# Side-Chain Recognition at the Surface of Ribonuclease VapC

The target is ribonuclease VapC from the Terrabacteria group.

Target sequence: MRAVFVDTSALVALKNKSNTNHLEASRCFQELLATGTRLITTNFVFDETYTLLQRRMNHEVAVEFGKTLRASEIIRYLRITKELEDKAWEIAVKYKDKSFSFTDCTSFAVMESLGIREAFAFDECFGQFGLQVVP

Starting minibinder: RSFFNRQLEDVDLDELGIDEDDVDDDENEAKNRLLMRLYRRLMRKVLPFLGGSEDDEDDEEDYEAGEEVSRRAFREAVREKLRQ

All structures and binding outcomes described here are computed predictions, not measurements.

## The central contacts and the adjoining loop

Relative to the starting design, the first baseline, G51R+G52A is predicted to weaken the association with the target. Both binder glycines lie in a loop that grazes target Lys15 and Lys17, and the mutant has no reliable docked structure. Arginine may be repelled by those lysines, or the loop may need glycine's flexibility.

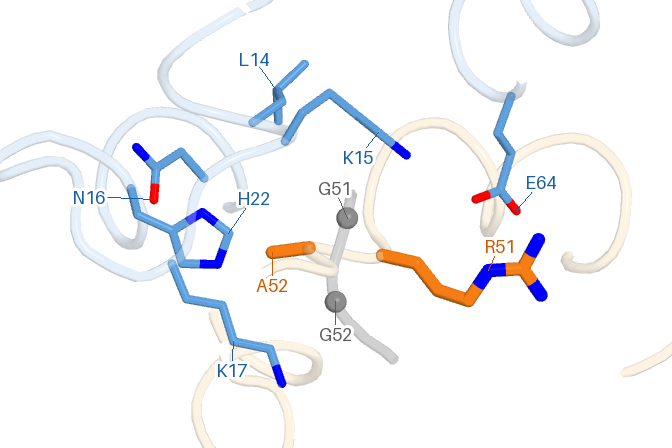
G51R+G52A near target Leu14, Lys15 and Lys17, with old side chains gray, new ones orange and target residues blue. These views use one predicted model apiece and draw its polar contacts as dashes; the text counts only contacts that most of the models share.

F49W+S70M+E80D is likely an improvement and becomes the baseline. In binder helix 3, Phe49 rests against target Phe29, Thr68, Leu69 and Ile75. The larger Trp49 keeps these partners and reaches Leu11 and Phe65, though it loses Ser72 and Ile74 in this model. In helix 4, binder Met70 trades serine's hydrogen bond to target Gln30 for packing on Gln30, Leu33 and Ala34. Binder position 80 makes no lasting contact. Greater nonpolar burial plausibly explains the gain, but no single substitution can be credited.

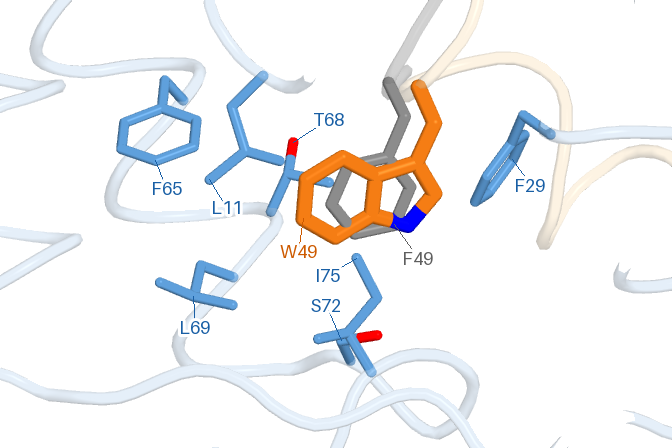
F49W among target Leu11, Phe29, Phe65, Thr68, Leu69 and Ile75.

K45L+A73V is predicted to make the design a far poorer binder than the baseline. Leucine at binder position 45, in helix 3, cannot replace lysine's salt bridge to target Glu73. Binder Val73 still meets target Ala34, but neighbouring Val69 and Met70 each lose a contact. Both the missing charge pair and crowding along helix 4 may contribute.

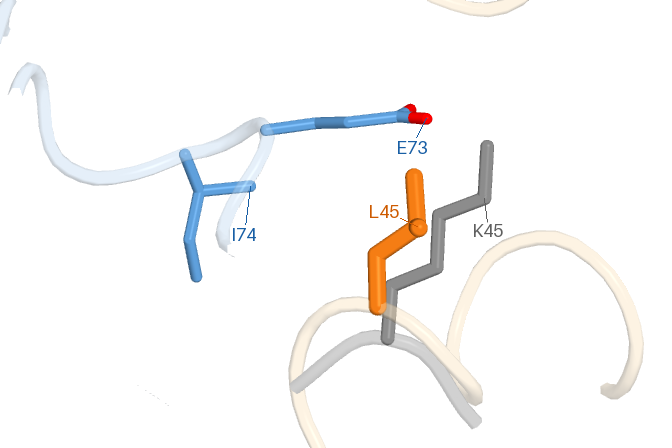
K45L beside target Glu73 and Ile74.

R33E+G52A is expected to produce binding about equivalent to the baseline's and is not kept. Binder position 33, in helix 3, has no steady partner with either charge, and Ala52 only brushes target Lys17. This tolerance suggests that G51R was the more damaging half of G51R+G52A, although the baseline has since changed.

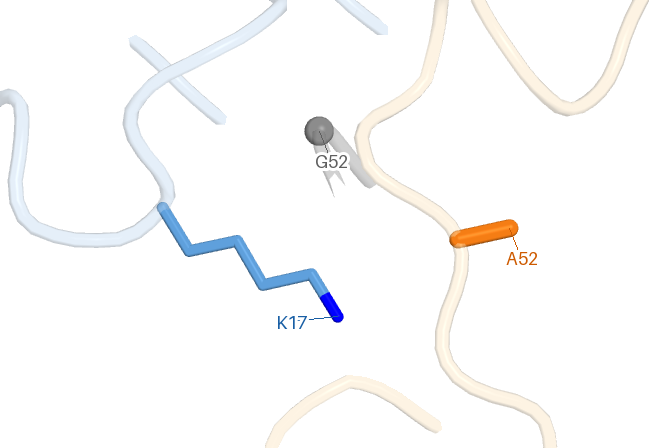
G52A near target Lys17, with the old binder laid onto the new pose.

The G52L mutant's affinity is estimated to be close to that of the baseline, which stays. Even leucine merely skims target Lys17, so this loop position apparently has room for a side chain but little for it to grip.

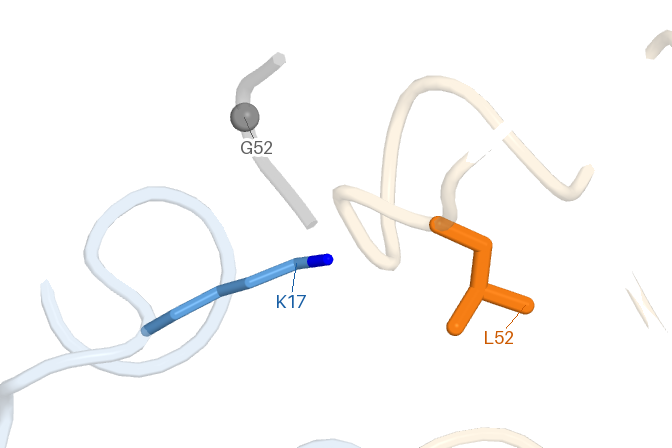
G52L near target Lys17, with the old binder superposed on the new pose.

Relative to the baseline, L50S+G66L greatly weakens the predicted association. Binder Leu50, just after helix 3, covers target Ser26, Phe29 and Gln30, whereas the small, polar serine makes only glancing contacts. In helix 4, binder Leu66 newly presses on target Ser26 and Gln30, while Val69 and Met70 lose some packing. The mutant may both uncover a nonpolar patch and wedge the helix away.

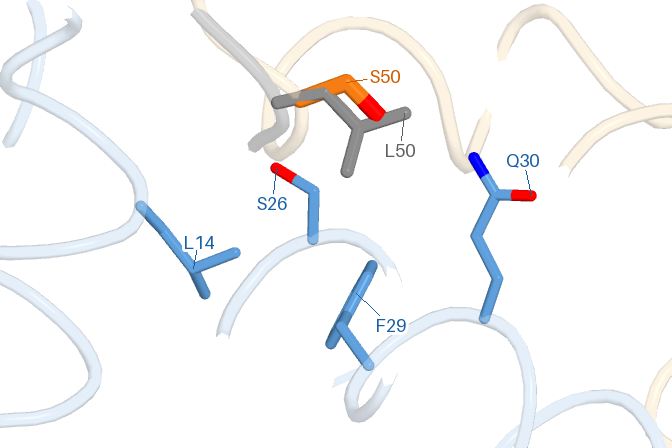
L50S facing target Leu14, Ser26, Phe29 and Gln30.

P48E+W49A is likely a severe setback. In the baseline, the backbone of binder Pro48 hydrogen-bonds to target Lys15 and Trp49 fills the hydrophobic pocket, but the mutant cannot be placed with confidence. Emptying the pocket is a plausible cause, though the added negative charge may also matter.

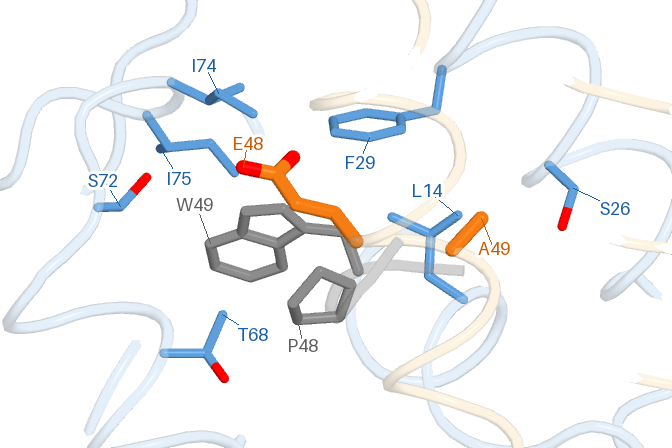
P48E+W49A laid onto the earlier pose, near target Phe29, Thr68, Ile74 and Ile75.

L50M is predicted to make the design a better binder and is carried into the baseline. Methionine lies against the same target residues as leucine: Ser26, Phe29 and Gln30. Its flexible, unbranched chain may fit them more comfortably, and an unfavorable approach of binder Glu54 to target Glu64 disappears, but the contacts do not settle the cause.

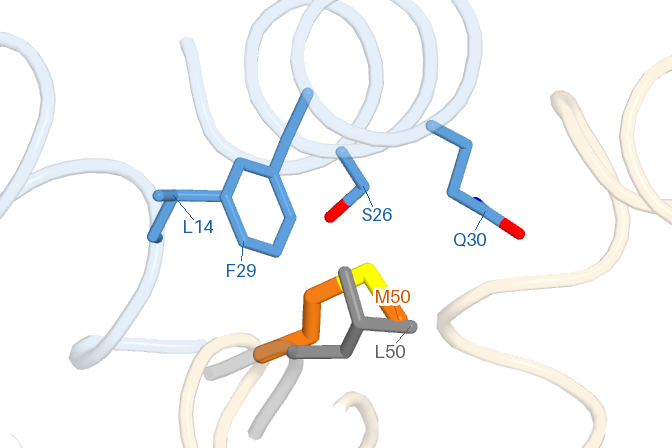
L50M against target Leu14, Ser26, Phe29 and Gln30.

## Helix 4 and the charged rim

D62K+V69F produces modelled binding comparable to the baseline's and is not adopted. Binder position 62 gives up a salt bridge to target Lys17 and packs on Leu23 instead, while binder Asp56 takes over the bridge. Binder Phe69 leans on target Glu31, which valine hardly reached. These exchanges appear to balance.

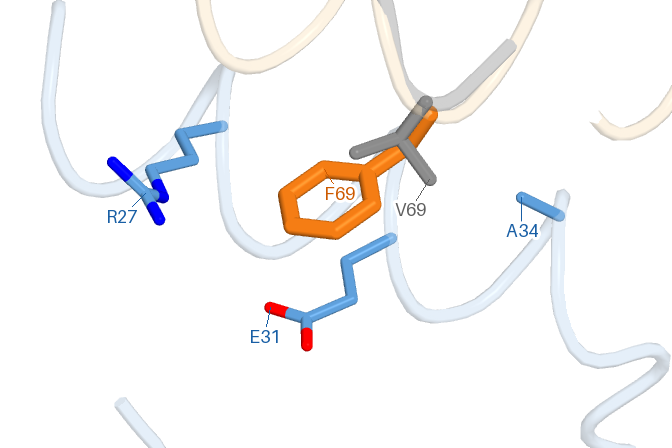
V69F near target Arg27, Glu31 and Ala34.

The estimated affinity of E64R is near that of the baseline, which remains in place. Neither glutamate nor arginine at this helix 4 position engages the target, so the charge reversal presumably has little to act on.

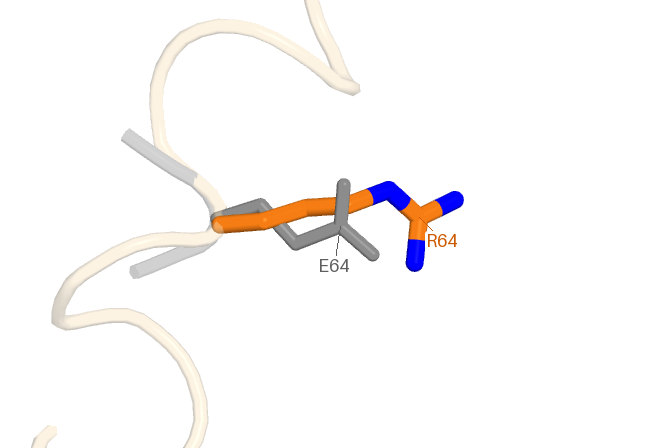
E64R, with no target residue close enough to be drawn.

P48R leaves the predicted association essentially unaltered and is set aside. Binder Arg48 preserves the backbone hydrogen bond to target Lys15 and adds a salt bridge to Glu64, while binder Trp49 loses touch with target Ser72. A salt bridge at the rim may barely repay the cost of stripping water from its charges.

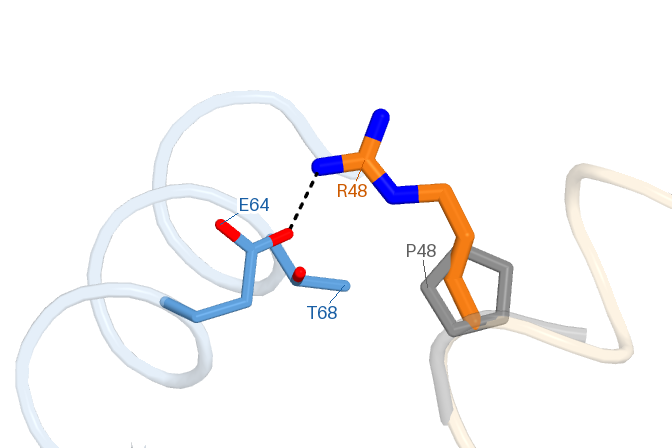
P48R beside target Glu64 and Thr68.

## Helix 3 and the N-terminal segment

V46P is likely a major setback. Binder Val46 sits against target Phe29 and Leu33, and with proline no credible complex emerges. Proline lacks the amide hydrogen used in helical bonding, so it may distort the turn that presents Trp49.

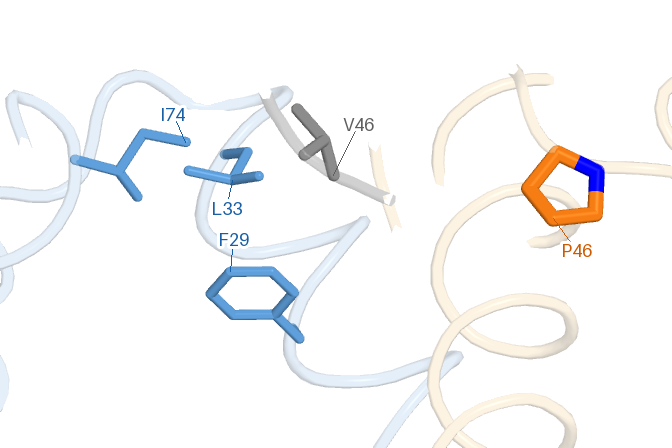
V46P placed on the earlier pose, facing target Phe29, Leu33 and Ile74.

M43S+M50N+V69F is expected to make the design a much poorer binder than the baseline. Binder Ser43 loses methionine's faint contact with target Gln30, and Phe69 packs on target Arg27 and Glu31. Binder Asn50 replaces methionine's broad packing with a hydrogen bond to target Ser26. Since V69F was tolerated alongside D62K and L50S also accompanied a large loss, polarity at position 50 is the leading suspect.

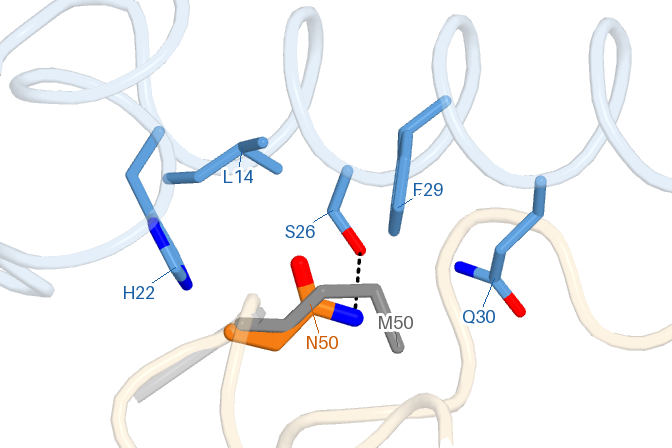
M50N near target Leu14, Ser26, Phe29 and Gln30.

Compared with the baseline, F3N+P48E produces far looser predicted binding, with no dependable docking. Binder Phe3, in helix 1, normally shares a backbone hydrogen bond with target Leu33 and covers Leu33 and Ile74, a surface ill suited to asparagine. However, binder Glu48 could also repel target Glu64, and its presence in two poor mutants leaves the cause unresolved.

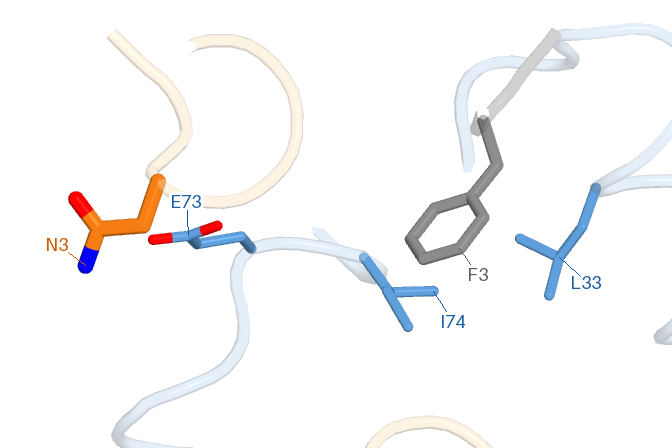
F3N laid onto the earlier pose, beside target Leu33, Glu73 and Ile74.

The L34P mutant's affinity is estimated to be similar to that of the baseline, which is retained. Binder position 34 has no steady target contact before or after, though Ala65 slips off target Arg27. Proline may be tolerated here because it lies much further from the binding end of helix 3 than position 46.

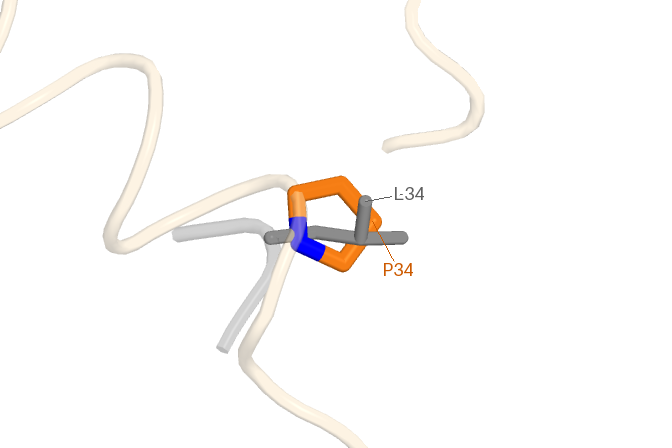
L34P, with no target residue near enough to show.

Relative to the baseline, R1L+R6L+M43Q sharply weakens the computed association. The binder's two N-terminal arginines only graze target Gly36, and Met43 only grazes target Gln30, yet the mutant has no trustworthy bound structure. Such light contacts do not explain the loss, which might reflect a change in the binder's own fold.

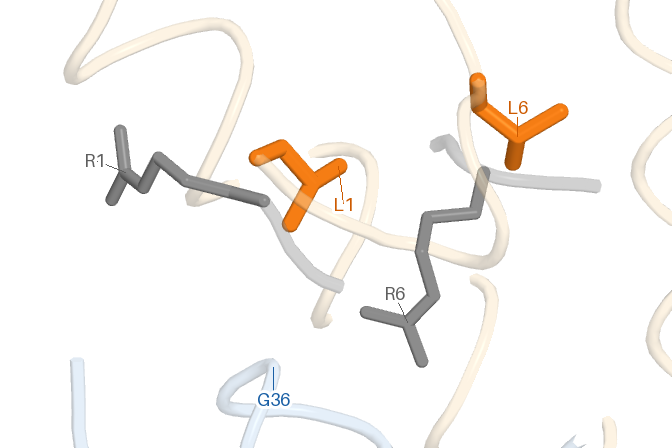
R1L+R6L near target Gly36.

## Around the edge of the interface

P48R+D62A is likely an improvement and becomes the baseline. Binder Arg48 again pairs with target Glu64. Binder Ala62 gives up aspartate's bridge to target Lys17, and its backbone hydrogen-bonds to Gln30. The intervening binder loop also engages: Gly51 forms a backbone hydrogen bond with target Leu14, and Asp59 meets target Lys17 and His22. Because P48R alone was neutral, D62A appears to matter, by itself or in partnership, perhaps by letting the loop settle.

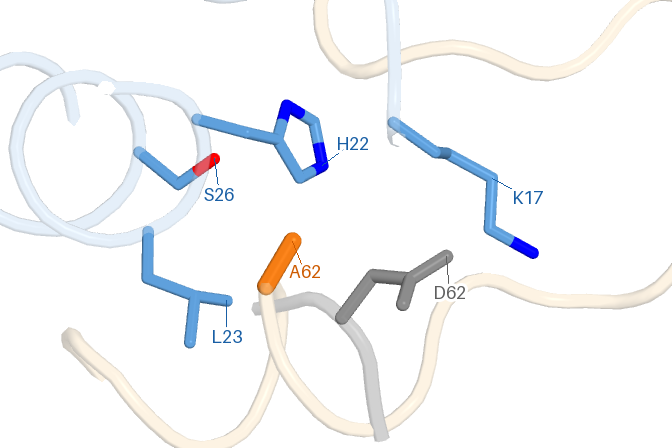
D62A near target Lys17, His22, Leu23 and Ser26.

L13V is predicted to leave the design about as good a binder as the baseline and is not taken forward. This conservative substitution lies in a binder loop that makes no lasting target contact there.

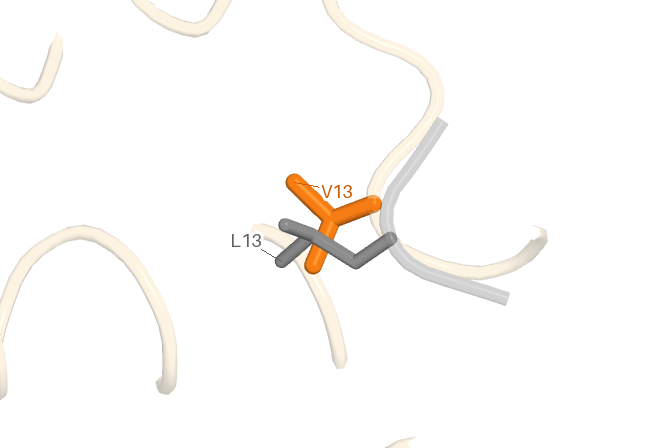
L13V, with no target residue within drawing range.

Q7K+E67T+V69Q produces looser modelled binding than the baseline. Binder Lys7, in helix 1, gains a salt bridge to target Glu73, but binder Lys45 loses its own. In helix 4, Thr67 gains packing and a backbone hydrogen bond with target Gln30, and Gln69 keeps valine's contacts with target Glu31 and Ala34. Meanwhile binder Asp59 releases target Lys17 and His22. The new contacts seem to displace useful ones.

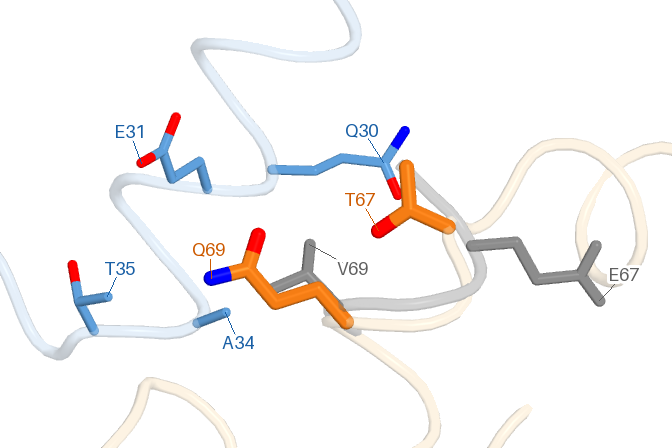
E67T+V69Q beside target Gln30, Glu31, Ala34 and Thr35.

## The assembled interface

The best design carries P48R+F49W+L50M+D62A+S70M+E80D. It is predicted to bind far better than the starting design, and its interface is modelled with confidence.

Final sequence: RSFFNRQLEDVDLDELGIDEDDVDDDENEAKNRLLMRLYRRLMRKVLRWMGGSEDDEDDEEAYEAGEEVMRRAFREAVRDKLRQ

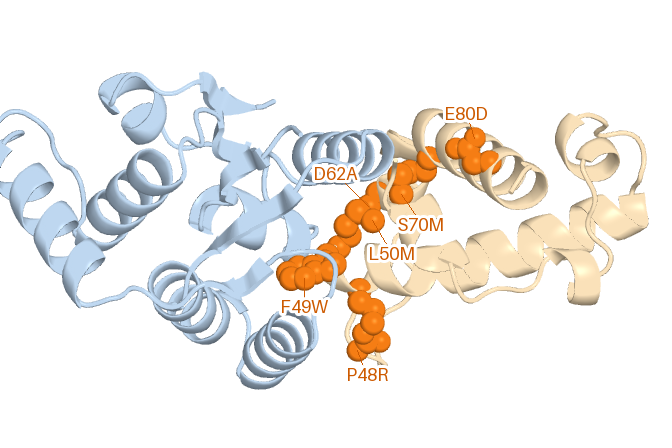
The final complex, with the target pale blue, the binder pale orange and side chains that differ from the start as orange spheres.

The predictions favor a nonpolar centre: a large aromatic at binder position 49 for the target pocket of Leu11, Phe29, Phe65, Leu69 and Ile75, flanked by methionine at 50 and valine at 46. Binder Phe3 and Met70 extend the packing over target Leu33, with Met70 and the small Ala73 resting on target Ala34.

At the rim, the favored design has positive side chains at binder positions 45 and 48, opposite target Glu73 and Glu64, glycine at 51 and alanine at 62. Binder positions 13, 33, 34, 52 and 64 tolerate the substitutions tried but show no gain.

The predictions disfavor proline at binder position 46. With less certainty, because these substitutions came in combinations, they also argue against polar residues at 3 or 50, alanine at 49, glutamate at 48, arginine at 51, loss of Lys45 and added bulk at 66 or 73.